The starting design is an antibody Fv, made of a heavy (HC) and a light (LC) variable domain, modelled against a 4Fe-4S domain-containing protein from Eubacteriaceae.

Target sequence: MEPIYPTDIYEYLPHSNCKRCGEDNCMAFADKLSKNQANLSSCAPLRLPEQEKNRKAVEALLND

Starting design: VH: EVQLVESGGGLVQPGGSLRLSCAASGFTISSSNMHWVRQSPGKGLEWVARILRRASDPRYADSVKGRFTISADTSKNTAYLQMNSLRAEDTAIYYCSRYVYRGDYYYTYWGQGTLVTVSS VL: DIQMTQSPILLSASVGDRVTITCRASQDVFIFLAWYQQRTNGSPRLLIYSSDNLASGVPSRFSGSRSGTDFTLTISSLQPEDIADYYCQQHLRLPHTFGAGTKVEIK

A model of the two together, with the target as the first chain:
């Protein structure tokens, strides 16, 4: 089984680099997500209703 | 040994259709991300489409959305690019490419390409 | 879209010269930059992955480096077989984008 490619996750993140997840930028967060070292729920902007499509896309990658 | 062999290119009139194939060996195509990239004198190297492992989440360049469809057939270990409503600016050599994440690095493998010419 | 500005377009040098090709990304691509060689009538060949890692089977005279959004491919001692076109590619964001290319020739 090939590992999750963190840039595939990054594509669906907000790219705001807001740091609310505790990481320096969204790429650092994507990297930790790919290694099962972070929770997607930590990305506050992705919890907004208008981001549902992006959130579900990341959930699908992480549950693959 | 990883190999990618594209086929299905040829001469077609504007508005026509072609289906490109990318036969893979040395790996299971459903386990990898697959991309199509084209190369033309006017625009150089241009990313066209990709499909994630397990034939999921196809994505397309704006220039081809609605006209091209990327897919994969696990039983034949082959990826496809269905190209409809072809235009002169679609004339290019089309490559398929496998992207691999292994440990701490990224790697790409490329086929030899197949020529598509769209001309009246 | 992330633009990749590659320079020079044409590089003419002698055998044994140190040559340098640069790409600048219009926004941060982190390490997700690759360098390719393409010989006449050939397909792209991966030279450098993740900004500065040498791909398998590539001669050690090739190297890559990164400073922020500026990326460099260096050939420490140009050889006749290095006559080719060279391209950078960012693969952080879709659409993946390529530099316009650098044609390397022997003068």
């Amino acid at each position: 089984m090939e590992p999750i490619y963190p840039t595939d996750i990054y594509e669906y993140l907000p790219h705001s680099n807001c740091k609310r997840c505790g990481e320096d930028n969204c790429m650092a967060f994507a990297d930790k997500l790919s290694k099962n070292q972070a929770n997607l729920s930590s990305c506050a902007p992705l919890r907004l209703p208008e981001q549902e499509k992006n959130r579900k896309a990341v959930e699908a990658l992480l549950n693959d | 040994e990883v190999q990618l062999v594209e086929s299905g290119g040829g001469l077609v009139q504007p508005g026509g259709s072609l289906r490109l194939s990318c036969a893979a060996s040395g790996f299971t195509i459903s386990s990898s991300n697959m991309h199509w990239v084209r190369q033309s004198p006017g625009k150089g190297l241009e990313w066209v489409a990709r499909i994630l492992r397990r034939a999921s989440d196809p994505r397309y360049a704006d220039s081809v959305k609605g006209r091209f469809t990327i897919s994969a057939d696990t039983s034949k270990n082959t990826a496809y690019l269905q190209m409809n409503s072809l235009r002169a600016e679609d004339t290019a050599i089309y490559y398929c490419s496998r992207y691999v994440y292994r440990g701490d690095y990224y790697y790409t493998y490329w086929g030899q390409g197949t020529l598509v010419t769209v001309s009246s | 879209d992330i633009q990749m500005t590659q320079s020079p377009i044409l590089l003419s040098a002698s055998v044994g010269d140190r040559v340098t090709i640069t790409c600048r990304a219009s926004q941060d691509v982190f390490i997700f930059l690759a360098w390719y060689q393409q010989r006449t009538n050939g397909s792209p060949r991966l030279l450098i992955y993740s900004s500065d890692n040498l791909a398998s089977g590539v001669p050690s005279r090739f190297s890559g480096s990164r400073s922020g959004t500026d990326f460099t491919l260096t050939i420490s001692s140009l050889q006749p077989e290095d006559i080719a076109d060279y391209y950078c590619q960012q693969h952080l964001r879709l659409p993946h984008t390529f530099g316009a290319g650098t044609k390397v020739e022997i003068k």

Numbering runs sequentially along each chain, and residues without an HC or LC label belong to the target. All structures and outcomes here are computed, with no binding measurements behind them.

The HC meets the target's acidic side chains with arginines: HC Arg98 pairs with Glu2, HC Arg50 with Asp8, HC Arg59 with Glu11, and HC Arg53 and HC Arg54 with Asp64. HC Ser32 hydrogen-bonds to Glu2 and HC Asn33 to Asp8, while HC Tyr101 and HC Tyr106 cover Tyr5 and Pro6. LC Phe30 and LC Phe32 flank Met27, and CDR-L3 lies along Tyr10, Glu11 and His15. Each mutant is compared with the reference, the best design up to that point.

## HC R54K

According to the structural model, HC R54K leaves binding essentially unchanged. Lysine keeps the salt bridge that this CDR-H2 arginine makes with Asp64 and also rests against that residue, suggesting that either positive side chain serves. The starting design remains the reference.

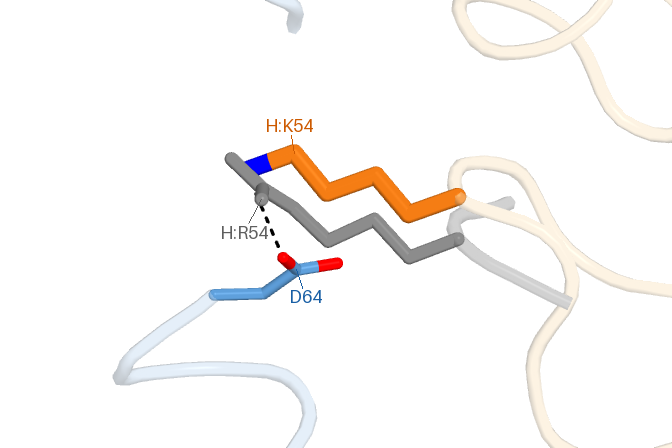
HC R54K beside Asp64, with the old side chain gray, the new one orange and the target blue. Only one of the repeated predictions is pictured each time, with dashes for its possible hydrogen bonds; the text goes by what most predictions agree on, which may be fewer bonds.

## LC L92W

LC L92W, in CDR-L3, is predicted to disfavor binding strongly. Leucine lies against Tyr10, whereas the tryptophan mutant cannot be placed reliably on the target, so its contacts are unknown. The indole may be too bulky for this spot, and leucine stays.

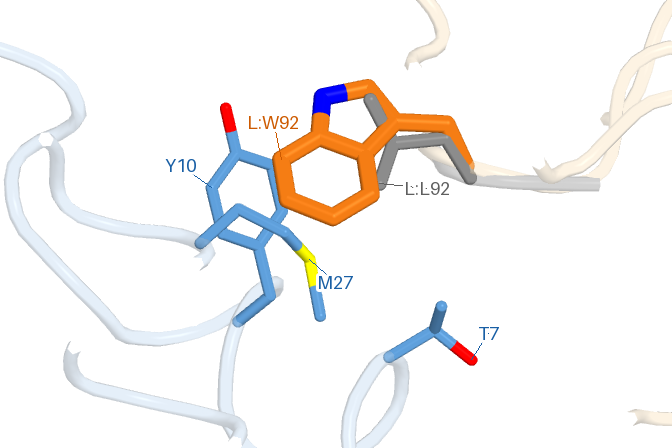
LC L92W laid onto the earlier design's pose, with Thr7, Tyr10 and Met27.

## LC H91V

With LC H91V introduced, predicted affinity holds steady. Histidine and valine both only graze Thr7 from this CDR-L3 position. HC Tyr106 loses contact with Pro6 and LC Arg93 its salt bridge to Glu11, at no evident net cost. The replacement is not kept.

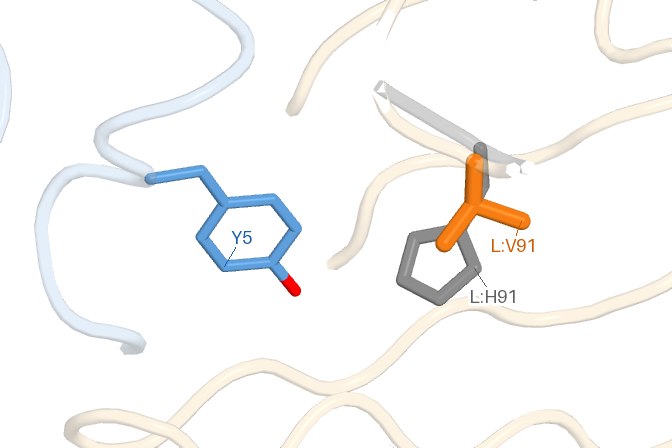
LC H91V with Tyr5.

## LC L94I

Between the reference and the LC L94I mutant, neither is the better predicted binder. Both residues lean on Glu11 and hydrogen-bond to it through their own backbone, which a side-chain swap can preserve. The salt bridges from HC Arg50 to Asp8 and HC Arg59 to Glu11 drop out, hinting that they contribute little. The reference stands.

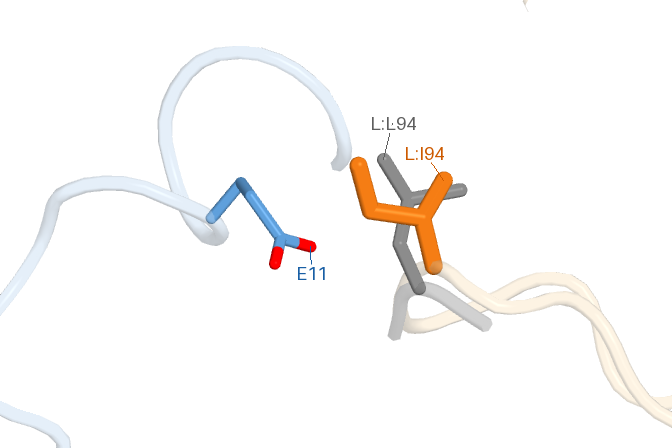
LC L94I next to Glu11.

## HC T108I

The HC T108I mutant is expected to bind more strongly than the reference. Neither threonine nor isoleucine makes lasting contact with the target from this CDR-H3 position, but nearby HC Tyr106 trades Pro6 for Thr7. The benefit is probably indirect, perhaps through the way the more hydrophobic residue supports the loop. This mutant becomes the reference.

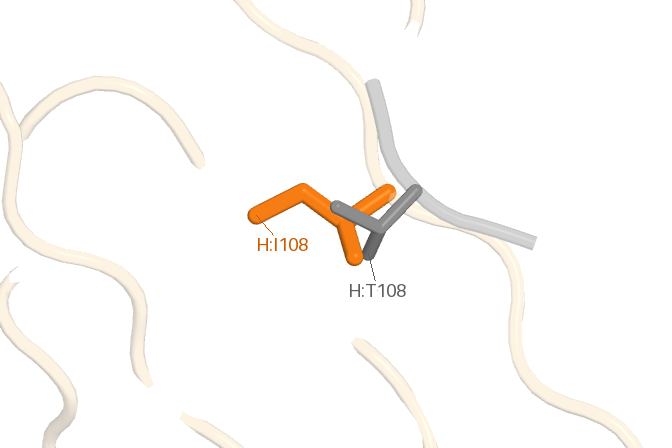
HC T108I, with no target residue close enough to draw.

## HC Y101F

For HC Y101F, the prediction is about the same binding. Phenylalanine covers Pro3, Tyr5 and Pro6 just as the CDR-H3 tyrosine does, so the hydroxyl appears dispensable on this ring-rich surface. Tyrosine is retained.

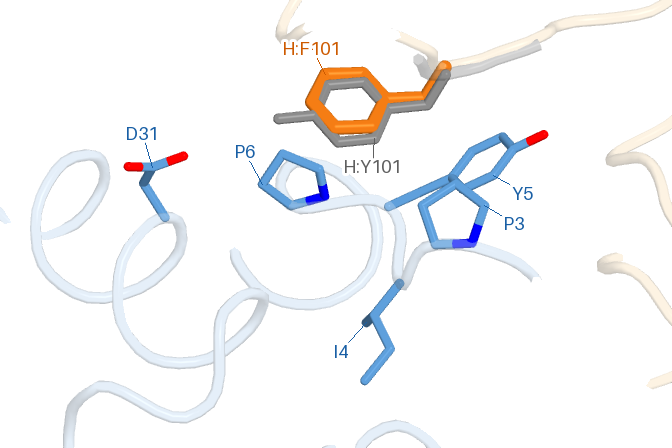
HC Y101F with Pro3, Ile4, Tyr5, Pro6 and Asp31.

## HC S32F

According to the model, HC S32F increases binding. In the current reference this CDR-H1 serine only brushes Tyr5, and phenylalanine does no more, so direct contacts do not explain the gain. The replacement is carried forward alongside HC T108I.

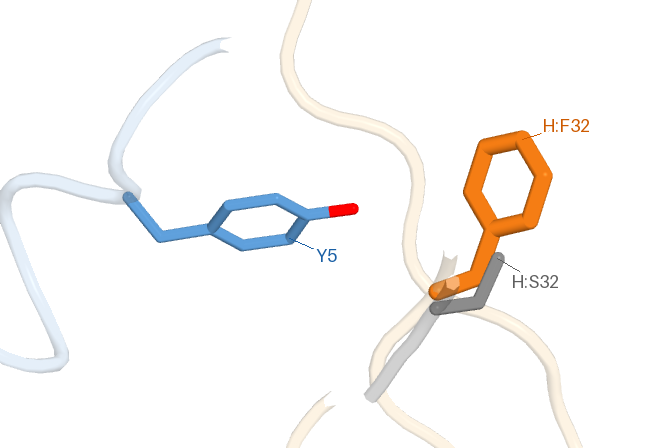
HC S32F near Tyr5.

## LC H91L

LC H91L has an unfavorable influence on predicted binding and is discarded. Leucine, like histidine, scarcely reaches Thr7, and the differences appear in CDR-H3. HC Tyr106 loses its hydrogen bond to the Thr7 backbone, and HC Asp104 loses both a salt bridge with Lys35 and an unfavorable approach to Asp31. Leucine may disturb that loop in a way the shorter valine does not.

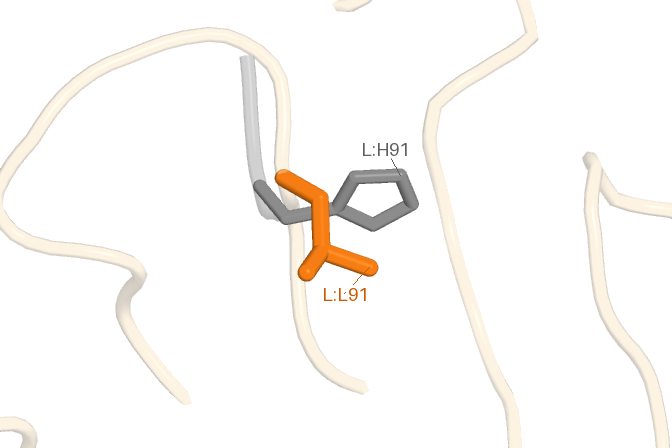
LC H91L, with no target residue within drawing range.

## HC N33M

With HC N33M in place, computed affinity falls sharply. The CDR-H1 asparagine touches Tyr5 and hydrogen-bonds to Asp8, while methionine keeps only the Tyr5 contact. HC Tyr106 also loses its hold on Thr7, although HC Tyr99 gains contact with Tyr5. The Asp8 carboxylate seems to need a hydrogen-bond donor here, which methionine lacks, and asparagine stays.

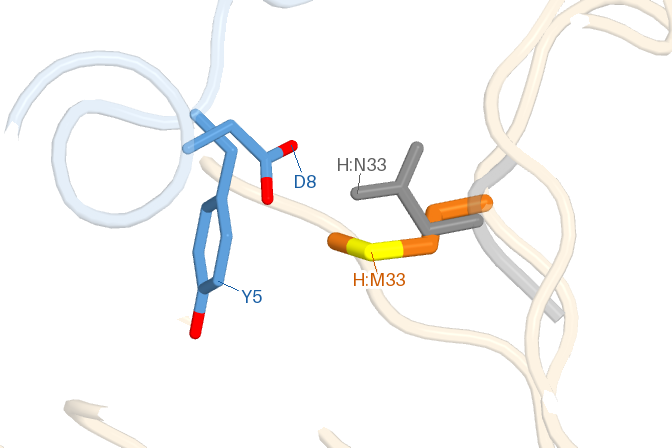
HC N33M with Tyr5 and Asp8.

## LC L92I

The model has no preference between LC L92I and the reference. Isoleucine keeps the Tyr10 contact and adds Met27 without a net gain. Together with the tryptophan result, this suggests a site suited to a medium-sized aliphatic residue. The reference is unchanged.

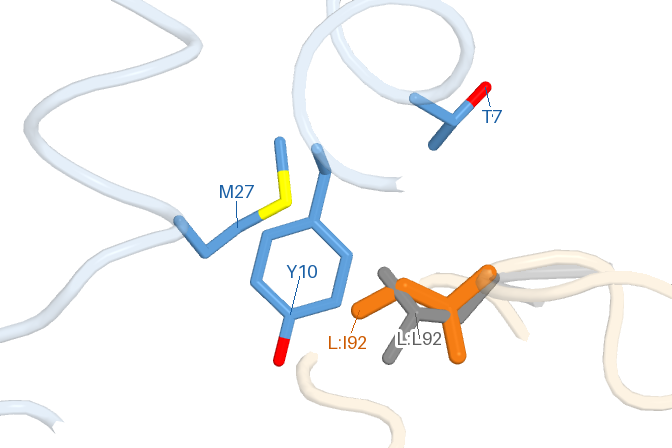
LC L92I among Thr7, Tyr10 and Met27.

## HC Y101D

The HC Y101D mutant is predicted to bind far more weakly than the reference. Aspartate still touches Tyr5 but gives up Pro3 and Pro6, and the salt bridges from HC Arg50 to Asp8 and HC Asp104 to Lys35 disappear. Since phenylalanine is tolerated, the likely problem is exchanging a ring for a short, charged group on a nonpolar patch. The replacement is dropped.

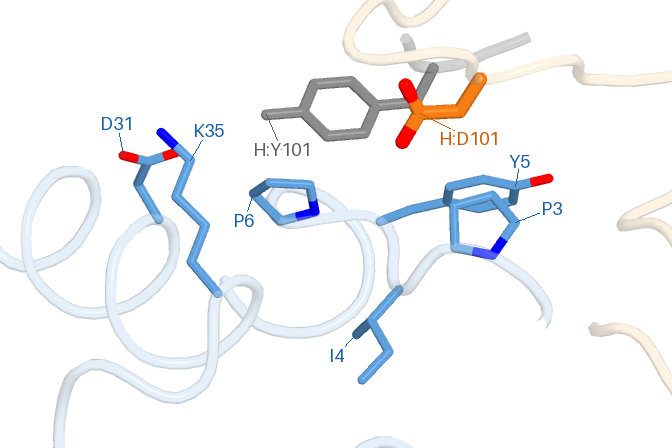
HC Y101D with Pro3, Ile4, Tyr5, Pro6, Asp31 and Lys35.

## HC D104N

For HC D104N, the prediction is better binding. The CDR-H3 aspartate forms a salt bridge with Lys35 but also sits close to the like-charged Asp31. Asparagine, similar in shape but neutral, hydrogen-bonds to Lys35 without that repulsion, which probably outweighs the lost salt bridge. It joins HC T108I and HC S32F in the reference.

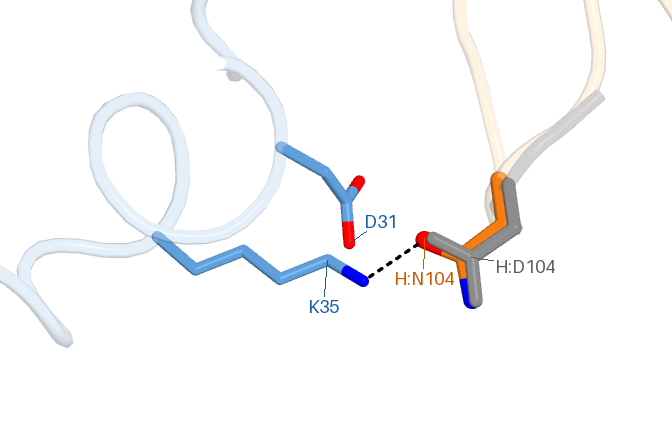
HC D104N near Asp31 and Lys35.

## HC F32S

In the structural model, the reversion HC F32S decreases binding. Phenylalanine's faint contact with Tyr5 goes, serine makes no persistent contact, and neighboring HC Asn33 loses its backbone hydrogen bond to Tyr5. Phenylalanine is thus preferred in both backgrounds, possibly because it steadies CDR-H1, and it remains.

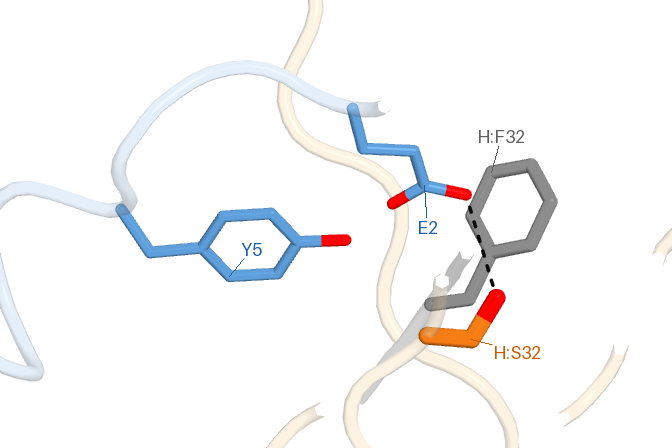
HC F32S with Glu2 and Tyr5.

## HC R59Q

HC R59Q, in CDR-H2, has a neutral influence on predicted binding. Glutamine keeps arginine's hydrogen bond to Tyr12 but not its salt bridge to Glu11. Elsewhere, HC Leu52 settles against Asp8 and HC Asn33 loses its backbone bond to Tyr5. The charge appears optional here, though the reference keeps arginine.

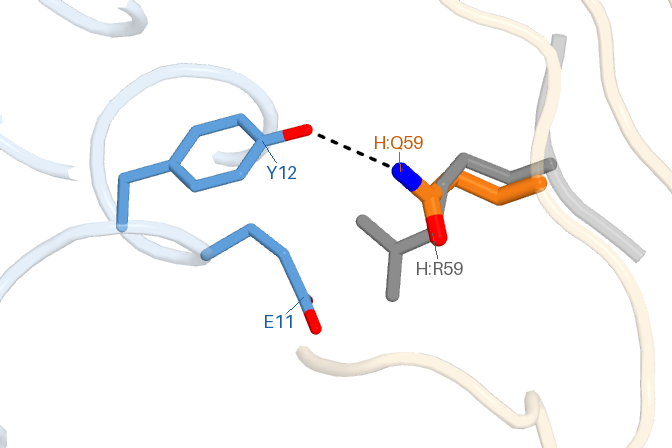
HC R59Q beside Glu11 and Tyr12.

## HC N104V

With HC N104V introduced, modelled affinity falls. Valine cannot make asparagine's hydrogen bond to Lys35 and hardly contacts it. Removing the negative charge is therefore probably only part of what this position needs, the other part being an acceptor for the lysine. Asparagine is retained.

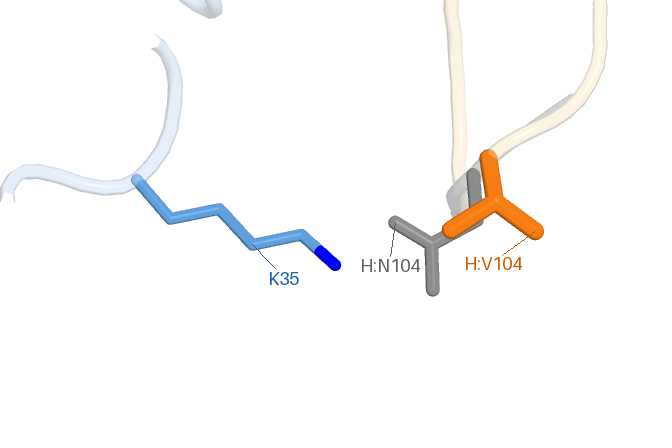
HC N104V near Lys35.

## HC L52M

Of the reference and the HC L52M mutant, the better predicted binder is the reference. The CDR-H2 leucine skims Asp8 and Leu61, whereas methionine presses against Asp8 and Tyr12. HC Arg50 gains a salt bridge to Glu11, but HC Asp57 comes close to that same negative charge. The links from HC Asn33 to the target's Tyr5, HC Arg53 to Glu2 and HC Arg59 to Tyr12 also weaken, so the extra packing seems to come at the expense of polar contacts.

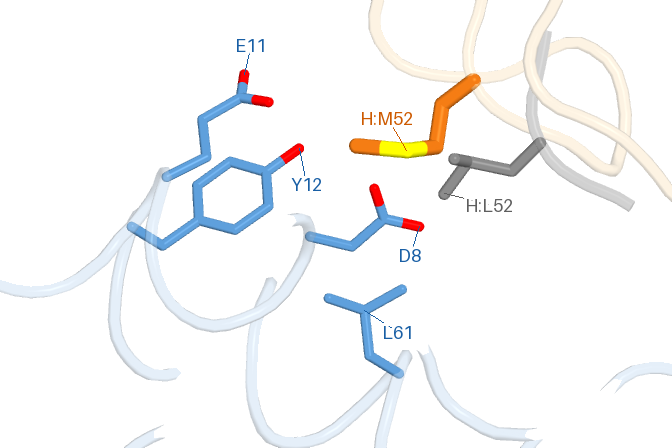
HC L52M with Asp8, Glu11, Tyr12 and Leu61.

## LC H91R

The LC H91R mutant is expected to bind much less strongly than the reference and is set aside. Arginine has the same marginal contact with Thr7, yet HC contacts rearrange: HC Asn33 loses its backbone bond to Tyr5, HC Arg59 its bond to Tyr12, and HC Arg53 trades its Glu2 salt bridge for a bond to the Glu2 backbone. Given the valine and leucine results, a long, charged side chain may fit poorly here and unsettle the neighboring HC.

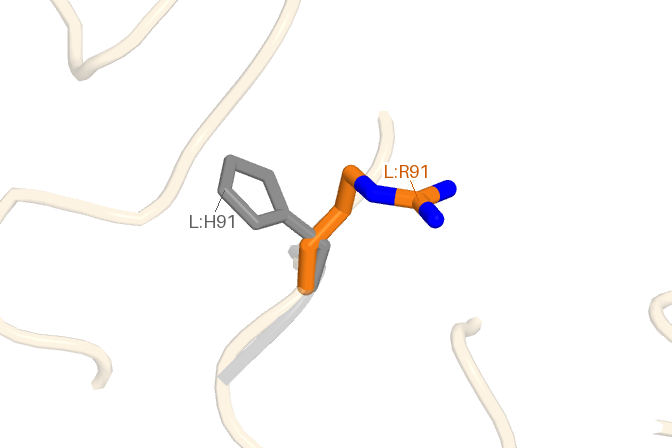
LC H91R, with no target residue near enough to show.

## HC Y99N

For HC Y99N, the prediction is much worse binding. The CDR-H3 tyrosine hydrogen-bonds to Tyr5 through its backbone, while the asparagine mutant has no dependable bound structure to compare. Asparagine could in principle make the same bond, so the ring may be needed to shape the loop. Tyrosine stays.

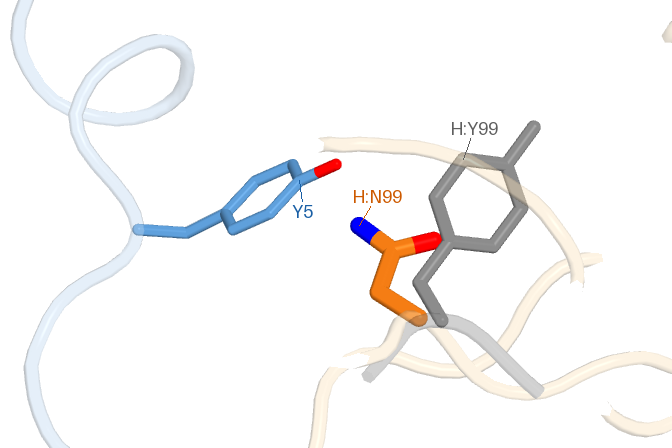
HC Y99N near Tyr5.

## Final design and the target's preferences

The best design overall is HC S32F+D104N+T108I with the LC unchanged. It is predicted to bind far better than the starting design, and its interface is modelled with confidence.

Final design: VH: EVQLVESGGGLVQPGGSLRLSCAASGFTISSFNMHWVRQSPGKGLEWVARILRRASDPRYADSVKGRFTISADTSKNTAYLQMNSLRAEDTAIYYCSRYVYRGNYYYIYWGQGTLVTVSS VL: DIQMTQSPILLSASVGDRVTITCRASQDVFIFLAWYQQRTNGSPRLLIYSSDNLASGVPSRFSGSRSGTDFTLTISSLQPEDIADYYCQQHLRLPHTFGAGTKVEIK

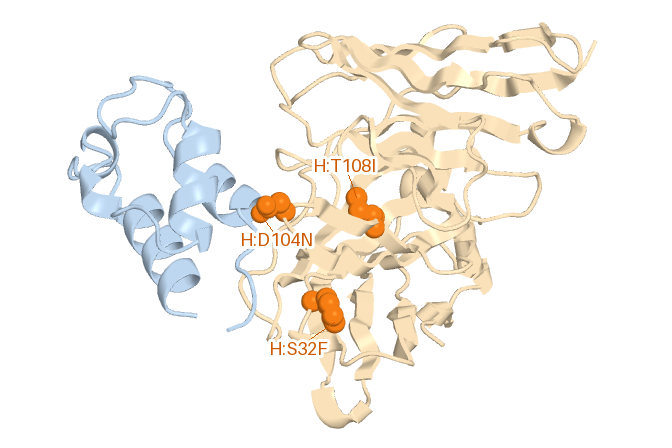
The final complex, with the target pale blue, the binder pale orange and the side chains that differ from the start as orange spheres.

The predictions favor a binder that covers the stretch from Pro3 to Thr7 with aromatic residues and offers Asp8 a hydrogen-bond donor. That means tyrosine or phenylalanine at HC 101, tyrosine at HC 99 and asparagine at HC 33. HC Tyr106 completes this patch, and LC Phe30 and LC Phe32 cover Met27, though none of these three is tested by replacement.

Near Asp31 and Lys35, the favored residue at HC 104 is a neutral hydrogen-bond acceptor. The modelled interface also sets positive charges against the acidic Glu2, Glu11 and Asp64 through HC Arg53, HC Arg54 and LC Arg93, with lysine serving equally at HC 54 and the charge at HC 59 dispensable. Leucine or isoleucine suits LC 92 and LC 94, along Tyr10 and Glu11. HC Phe32 and HC Ile108 are favored despite little or no direct contact, probably as loop supports.

The predictions argue against aspartate at HC 101 or HC 104, valine at HC 104, asparagine at HC 99, methionine at HC 33 or HC 52, tryptophan at LC 92, and leucine or arginine at LC 91.